# Substitutions in an antibody Fv against a putative secreted protein

## The starting design

The starting design is an antibody Fv with no reliably predicted position on its target, a putative secreted protein from Enterobacteriaceae. All structures and changes in binding described here are computed, and none was measured experimentally.

Target sequence: MAIAFRIIAGRDDQSVALLAWPIAWGETGVMSFMIDQQDRVYQANLGEESAAKAQEITRFTPDADAGWQVAEP

Starting design: VH: QITLKESGPTLVKPTQTLTLTCTFSGFPLTKFSVNVSWIRQPPGKALEWLALITAIDPASNNPSLKSRLTVTKDTSKNQVVLTMTNMDPVDTATYYCARTTIRGDDSYWGQGTLVTVSS VL: DIQMTQSPSSLSTSVGDRVTITCRASQGISNPLAWYQQKPGKAPKLLIYEASSLESGVASRFSGSGSGTDFTFTISSLQPEDVATYFCQQYDSNPWTFGQGTKLEIK

Modelled complex:
Amino acid sequence: MAIAFRIIAGRDDQSVALLAWPIAWGETGVMSFMIDQQDRVYQANLGEESAAKAQEITRFTPDADAGWQVAEP
Amino acid sequence: QITLKESGPTLVKPTQTLTLTCTFSGFPLTKFSVNVSWIRQPPGKALEWLALITAIDPASNNPSLKSRLTVTKDTSKNQVVLTMTNMDPVDTATYYCARTTIRGDDSYWGQGTLVTVSS
Amino acid sequence: DIQMTQSPSSLSTSVGDRVTITCRASQGISNPLAWYQQKPGKAPKLLIYEASSLESGVASRFSGSGSGTDFTFTISSLQPEDVATYFCQQYDSNPWTFGQGTKLEIK
């Protein structure tokens, strides 16, 4: 399995988003993704600790200061 | 109209490789908020999820089968292909492809194809 | 992996009766929980998504509730066409997992 995923809360209480991250950072991928129901995609390079960081994310809040930027679909 | 259909062999011998194709229409697999899954059901038993395919490459495979599964897609042909190596009689099942959104709604399933693994 | 355990495994009841089926998750999930109906020889049909939301085109006698580890599926008044196997599915995280099913029959 090259990429893991989890459903997280969206921006509000009535929505959801998909969080995806590489299982082996640097081997099968480098970018993590947040995807909302409107198919807006954000990506970030979370580094070697991508899986650990992904487990801490519970809501769709793609913060630019944390390295999240808009991606083309 | 959204449709999905599974195709491939219905009889496979032990140790052989199974290749199944899901051909779909009515939606592109270029949207990240829509997914296709491969799912199987042994006769009389529970469904087992095999893989999730989105616009993100590569696909996400069930960890219990990861060394045996390869999933590829051809967005120009609206196809997703499942390859499973080293087939065993316990892999006898009806194989489905299915589509939903990330909310889990708008569910569409193929009719399924029974694959029998027997010597 | 999140294991889904259904109860009961089978149920026989009368037309017009209220039917309740439960599903327990081995770990807490928020609301990515679905209920499916499957008739012999057919692909599963989605009835409920996000624990309690009714799929478009599905009859209003079907409902779902619950959160965390305990989820309930209800048919308010059983109809003859509801004879099928019903099962839950979590889609919170991979691998997605299904309950073993509840076979529903009419007496």

Binder residues are marked HC (heavy chain) or LC (light chain) and numbered sequentially along each chain. Each round modifies the incumbent, the best design so far.

## CDR-H2, the light-chain loops and the target's N-terminal strand

Round 1 combines HC Ala59Tyr in CDR-H2 with LC Pro32Arg in CDR-L1. Neither original residue has contacts that can be assigned. Relative to the starting design, the pair makes the Fv a better predicted binder, and this variant becomes the incumbent. HC Tyr59 forms a backbone-to-backbone hydrogen bond with target Ile3, while LC Arg32 lies against target Ile7 and hydrogen-bonds to the backbone of target Ile8. Holding this strand at two points probably settles the Fv, though the two contributions cannot be separated.

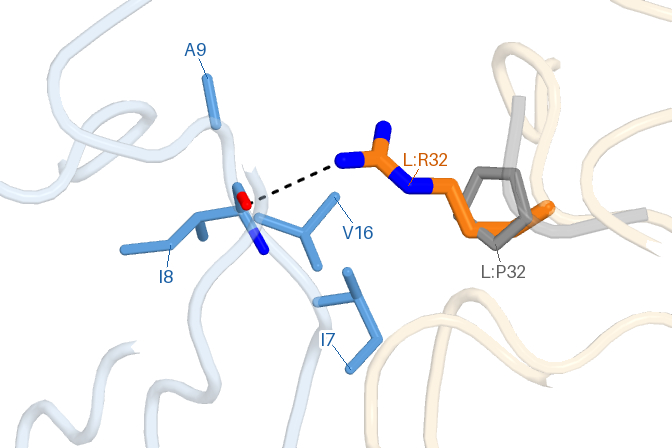
LC Pro32Arg is shown with the old side chain in gray, the new one in orange, and target Ile7, Ile8, Ala9 and Val16 in blue. Each close-up shows one of several predicted models, with close polar atoms joined by dashes; the description keeps to bonds found in a majority of the models.

Round 2 introduces HC Ser60Leu, LC Asp92Ile and LC Asn94Tyr. The original residues hydrogen-bond to the target backbone at Ile3, Ile7 and Phe5, respectively. Where these substitutions are made, predicted affinity falls sharply, and the incumbent stays. The variant cannot be placed reliably. Leucine lacks the hydroxyl with which HC Ser60 bonds to the strand, which may contribute, but either LC substitution could also be responsible.

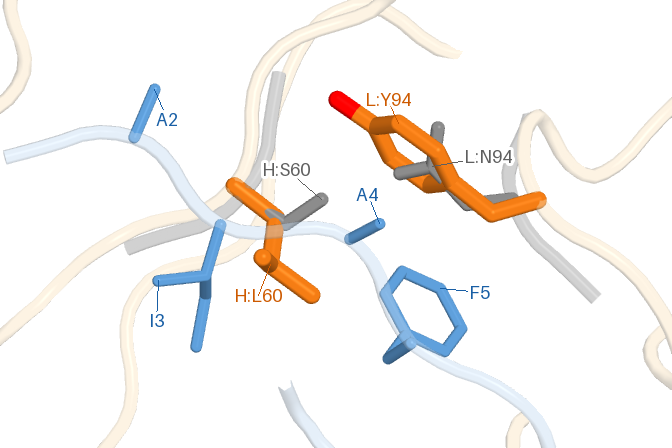
LC Asn94Tyr and HC Ser60Leu are overlaid on the earlier design's pose beside target Ala2, Ile3, Ala4 and Phe5.

Round 3 pairs HC Pro58Leu with LC Arg32Lys. The proline rests on target Ile3, and the arginine contacts target Ile7 and Ile8. If the Fv undergoes both substitutions, its complex is expected to form less readily, so neither is kept. The binding position again becomes uncertain, leaving no contacts to show which change matters.

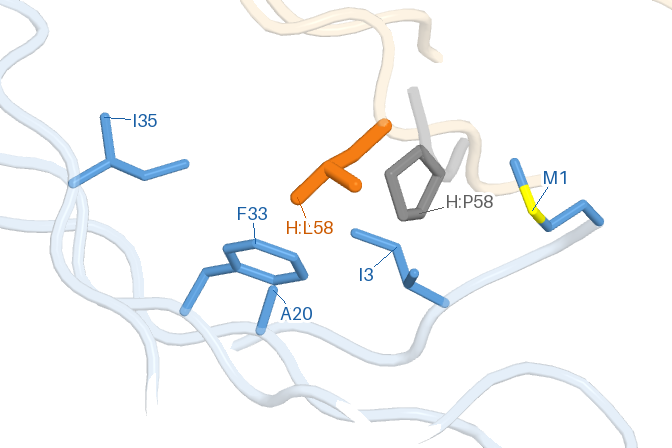
HC Pro58Leu is shown with target Met1, Ile3, Ala20, Phe33 and Ile35.

Round 4 makes HC Ser60Pro, HC Asn61Ser and LC Trp96Arg. HC Ser60 contacts target Ile3 and Phe5, HC Asn61 grazes target Ala2, and LC Trp96 lies against target Phe5. The set yields a far poorer predicted binder than the incumbent and is discarded. No dependable placement emerges. Plausible costs include losing the serine's hydrogen bond and putting a charge in place of an aromatic surface beside target Phe5.

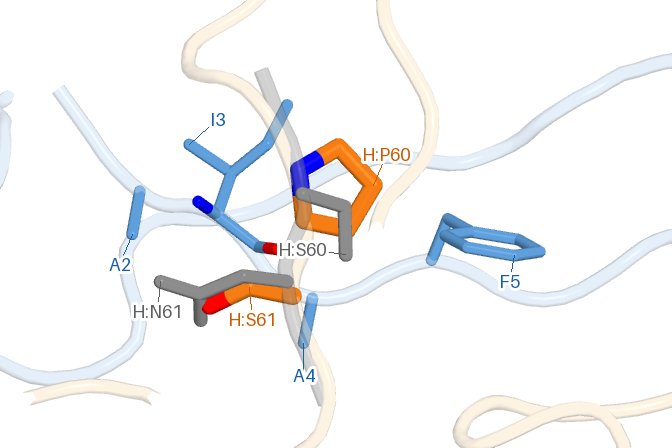
HC Ser60Pro and HC Asn61Ser are overlaid on the earlier design's pose near target Ala2, Ile3, Ala4 and Phe5.

## The heavy-chain loops and the surface from target Phe33 to Val41

Round 5 tests HC Phe32Ala in CDR-H1. The phenylalanine touches target Ile35, Asp39, Val41 and Pro73, and its backbone hydrogen-bonds to that aspartate. With this substitution, modelled affinity climbs, and the alanine is carried forward. HC Ala32 keeps the hydrogen bond and the contact with target Ile35, but the remaining packing disappears, as does that between HC Ser33 and target Gln37. These losses do not explain the gain, although a smaller residue may let the loop sit more comfortably.

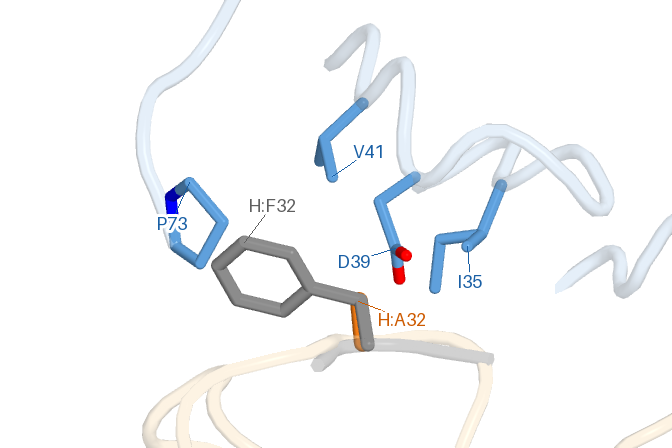
HC Phe32Ala is shown with target Ile35, Asp39, Val41 and Pro73.

Round 6 makes HC Pro58Leu alone, replacing a ring that now rests on target Ile3 and Phe33. The complex is predicted to form much less readily, and the proline stays. The Fv adopts a different pose, with HC Leu58 against target Leu18. In this sequence background, leucine apparently fails to maintain the previous arrangement.

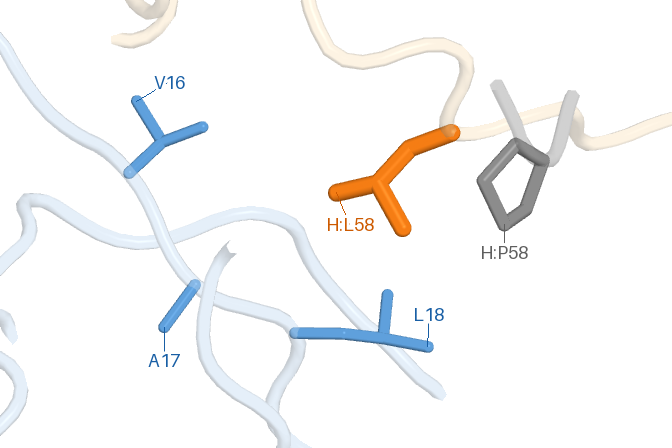
HC Pro58Leu is shown near target Val16, Ala17 and Leu18, with the old binder overlaid on the new pose.

Round 7 combines HC Lys31Arg, HC Arg103Leu and LC Arg32Phe. HC Lys31 touches target Asp39, HC Arg103 hydrogen-bonds to target Gln37 and the backbone of target Gln14, and LC Arg32 lies against target Ile7. Relative to the incumbent, the combination makes a much poorer predicted binder and is dropped. Its position on the target is unresolved. Exchanging two arginines for side chains that cannot donate hydrogen bonds is a possible cause.

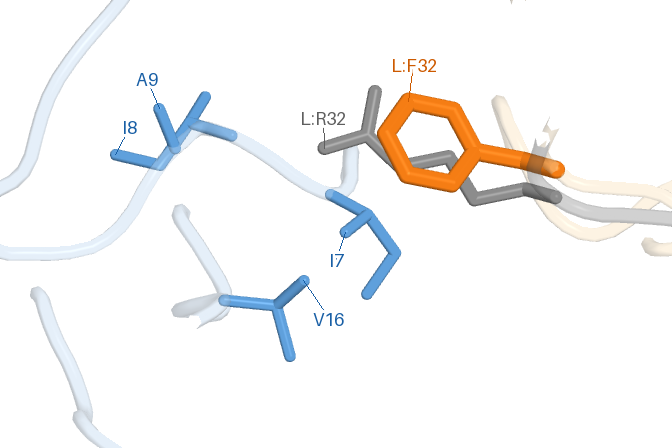
LC Arg32Phe is overlaid on the earlier design's pose beside target Ile7, Ile8, Ala9 and Val16.

Round 8 tests HC Pro58Gly at the contact with target Ile3 and Phe33. Where glycine is introduced, computed affinity drops steeply, and the incumbent is retained. HC Gly58 makes no persistent contact with the target. It probably offers this hydrophobic patch too little surface, and it may also loosen the loop.

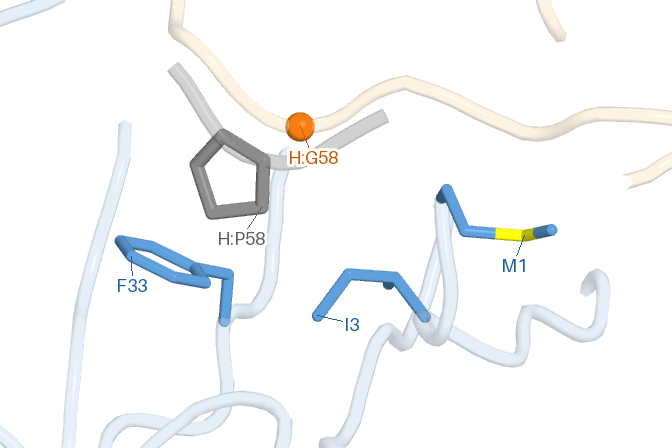
HC Pro58Gly is shown with target Met1, Ile3 and Phe33.

Round 9 introduces HC Lys31His, HC Pro58Met and LC Asp92Trp. The lysine touches target Asp39, the proline meets target Ile3 and Phe33, and the aspartate shares a backbone hydrogen bond with target Ile7. With all three changes, the complex is expected to form far less readily, and none is kept. HC His31 hydrogen-bonds to target Asp39, HC Met58 contacts target Ile3, Leu18 and Ile35, and LC Trp92 keeps the backbone bond while reaching target Arg6. Position 58 loses target Phe33, but the contacts otherwise offer little explanation for so large a decline.

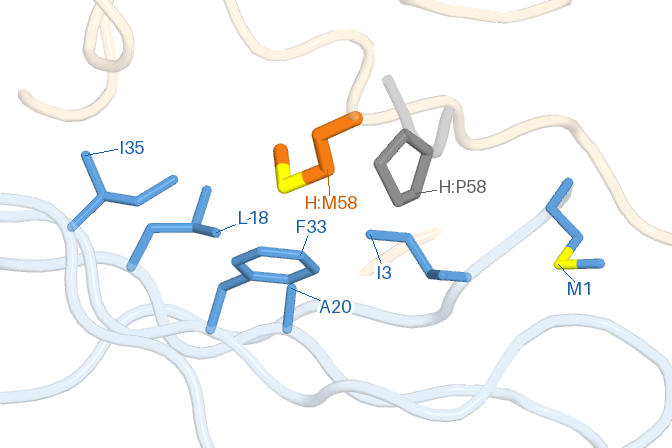
HC Pro58Met is shown with target Met1, Ile3, Leu18, Ala20, Phe33 and Ile35.

Round 10 makes HC Ile56Tyr, changing a CDR-H2 residue that sits against target Phe33. The substitution makes the Fv a poorer predicted binder than the incumbent, so isoleucine remains. HC Tyr56 contacts target Val41 instead. Its larger, more polar ring may fit this nonpolar surface less well than a compact aliphatic side chain.

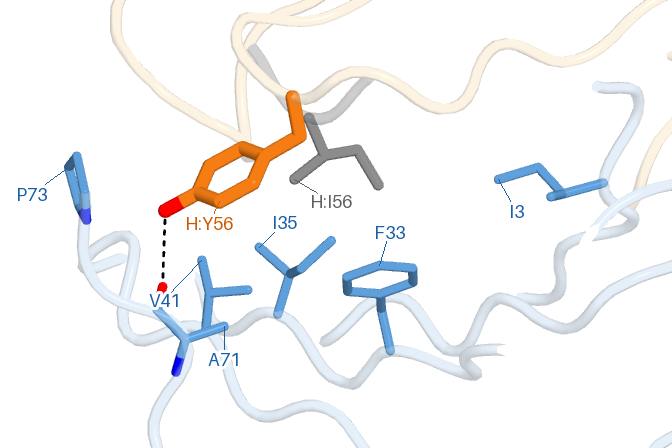
HC Ile56Tyr is shown with target Ile3, Phe33, Ile35, Val41, Ala71 and Pro73.

## The surfaces around target Phe5 and Leu18

Round 11 tests LC Asn94Ser in CDR-L3. The asparagine touches target Ala4 and Phe5 and bonds to the latter's backbone through both its main chain and its side chain. Where serine replaces it, predicted affinity rises, giving a new incumbent. LC Ser94 preserves the interactions with target Phe5 but leaves target Ala4, and HC Ile102 gains contact with target Asp36. The shorter side chain may supply the same hydrogen bonding with less crowding.

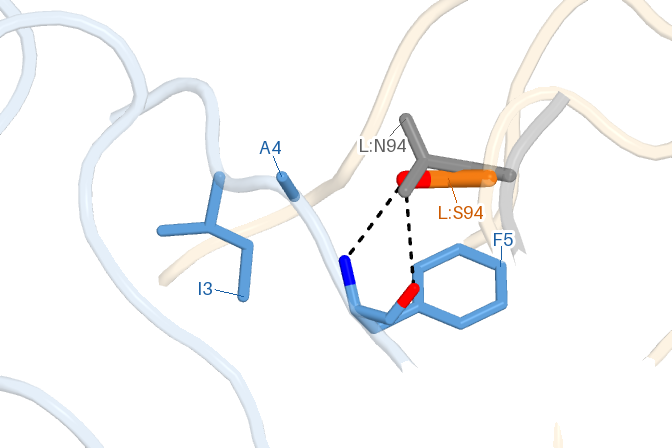
LC Asn94Ser is shown with target Ile3, Ala4 and Phe5.

Round 12 makes HC Asn35Leu at a CDR-H1 position with no consistent target contact. If the Fv undergoes this substitution, its complex is expected to form more readily, and the leucine is carried forward. HC Leu35 reaches target Leu18, probably helping to bury that hydrophobic side chain. Elsewhere, HC Ser33 regains target Gln37, HC Ile56 meets target Ile35, and LC Arg32 hydrogen-bonds to the backbone of target Ile7.

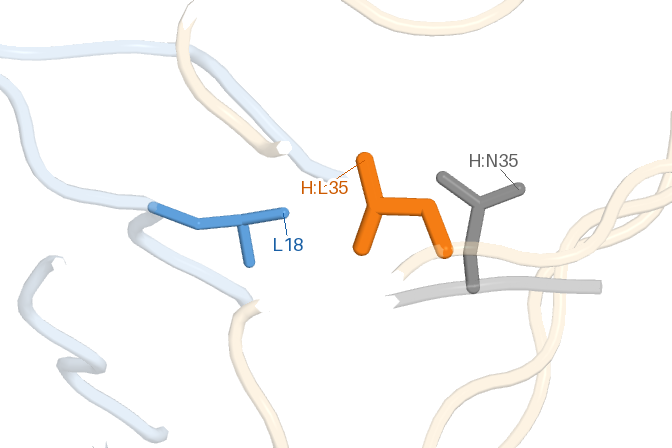
HC Asn35Leu is shown with target Leu18.

## CDR-H1, CDR-H3 and the strand contacts

Round 13 combines HC Lys31Thr, HC Ala32Asn and LC Arg32Lys. Both original HC residues contact target Asp39, the alanine also touches target Ile35, and the arginine packs against and bonds to target Ile7. The result is a poorer predicted binder than the incumbent and is set aside. HC Asn32 adds a hydrogen bond to target Asp39 and reaches target Val41, but HC Thr31 only brushes the aspartate. LC Lys32 keeps its packing without the hydrogen bond, and HC Ser33 loses target Gln37. Together, these losses may outweigh the additions.

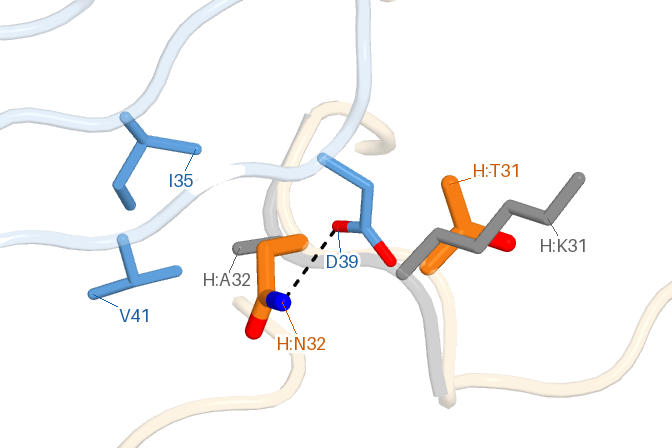
HC Ala32Asn and HC Lys31Thr are shown with target Ile35, Asp39 and Val41.

Round 14 tests HC Ile102Thr in CDR-H3, where the isoleucine nestles among target Val16, Ala17, Leu18, Asp36 and Gln37. With threonine there, modelled affinity falls steeply, and the incumbent stands. HC Thr102 makes only glancing contacts, HC Leu35 loses target Leu18, and HC Ser33 loses target Gln37. The larger, nonpolar isoleucine appears both to fill this site and to keep other binder residues in contact.

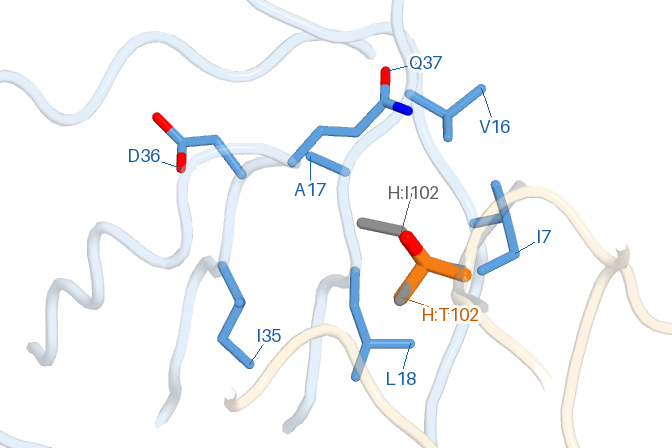
HC Ile102Thr is shown with target Ile7, Val16, Ala17, Leu18, Ile35, Asp36 and Gln37.

Round 15 introduces HC Ala32Gly, HC Tyr59Arg and LC Tyr91Phe. HC Ala32 contacts target Ile35 and Asp39, HC Tyr59 pairs its backbone with target Met1 and Ile3, and LC Tyr91 grazes target Ile7. The complex is predicted to form less readily, and the set is not retained. HC Gly32 keeps its backbone bond but loses target Ile35, HC Arg59 loses the strand pairing, and LC Phe91 remains peripheral. Packing also disappears between HC Ser60 and target Ile3, and between target Leu18 and both HC Leu35 and HC Ile102. This suggests a general loosening of the heavy-chain interface.

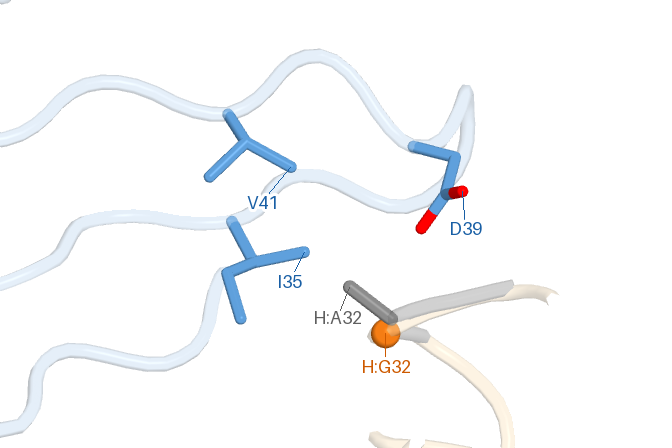
HC Ala32Gly is shown with target Ile35, Asp39 and Val41.

Round 16 combines HC Lys31Arg, HC Pro58Leu and LC Asp92Tyr. The lysine lies against target Asp39, the proline against target Ile3 and Phe33, and the aspartate's backbone pairs with target Ile7. Relative to the incumbent, the set makes the Fv a better predicted binder and is adopted. HC Arg31 forms a salt bridge with target Asp39, HC Leu58 covers target Met1, Ile3 and Phe33, and LC Tyr92 keeps the backbone bond while packing against target Arg6.

Along the strand, HC Asp57 and LC Arg32 gain hydrogen bonds to the target backbone at Met1 and Ile8, respectively, and HC Tyr59 meets target Ala2. HC Ile56 loses target Phe33 and Ile35. Fuller engagement of the strand and the new charge pair may explain the gain, but no single substitution can be credited. HC Pro58Leu alone fares much worse in round 6, so its effect probably depends on the surrounding sequence.

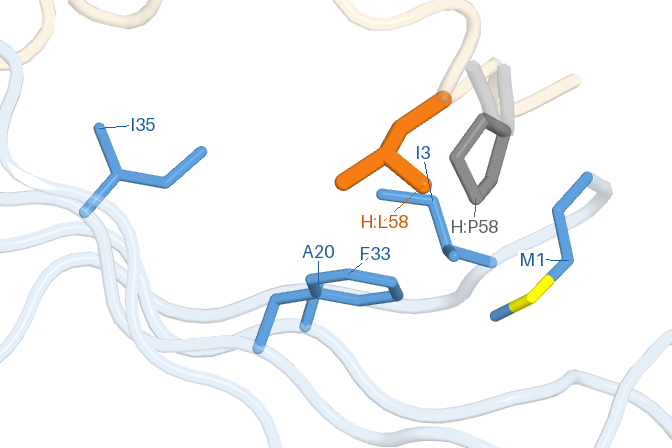
HC Pro58Leu is shown beside target Met1, Ile3, Ala20, Phe33 and Ile35.

## The interface as a whole

The round 16 variant is the best overall. Its interface is confidently modelled, and it is predicted to bind far better than the starting design. It carries HC Lys31Arg, Phe32Ala, Asn35Leu, Pro58Leu and Ala59Tyr, together with LC Pro32Arg, Asp92Tyr and Asn94Ser.

Final design: VH: QITLKESGPTLVKPTQTLTLTCTFSGFPLTRASVLVSWIRQPPGKALEWLALITAIDLYSNNPSLKSRLTVTKDTSKNQVVLTMTNMDPVDTATYYCARTTIRGDDSYWGQGTLVTVSS VL: DIQMTQSPSSLSTSVGDRVTITCRASQGISNRLAWYQQKPGKAPKLLIYEASSLESGVASRFSGSGSGTDFTFTISSLQPEDVATYFCQQYYSSPWTFGQGTKLEIK

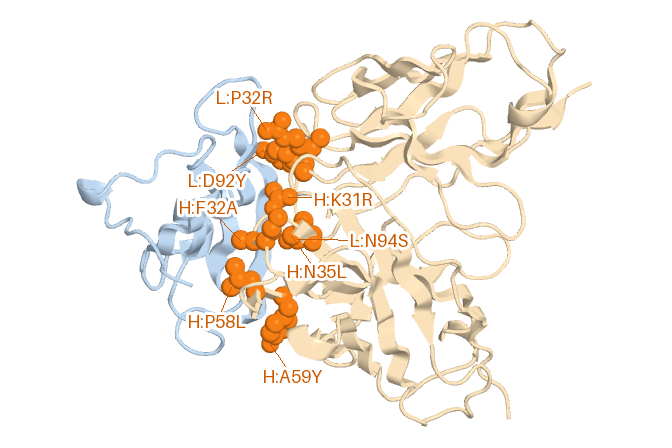
The whole final complex is shown with the target in pale blue, the binder in pale orange and the side chains that differ from the start as orange spheres.

The predictions favor a binder that follows the target's N-terminal strand, pairing with its backbone through HC Asp57, HC Tyr59, LC Tyr92 and LC Ser94. Small hydroxyl side chains at HC 60 and LC 94, and arginine at LC 32, add hydrogen bonds to the same strand. HC Trp49, HC Leu52 and LC Trp96 provide nonpolar surface around target Phe5.

Beside the strand, the predictions favor aliphatic side chains: HC Ile102 and HC Leu35 at target Leu18, HC Ile56 at target Val41, and proline or, in a suitable background, leucine at HC 58 against target Ile3 and Phe33. Near target Asp39, they favor alanine over phenylalanine at HC 32, with HC Arg31 and HC Ser33 as polar partners in the best design.

The clearest changes to avoid, each tested alone, are threonine at HC 102, glycine at HC 58 and tyrosine at HC 56. Replacing HC Ser60 or LC Arg32 also accompanies weaker predicted binding every time, although that evidence comes only from combined substitutions.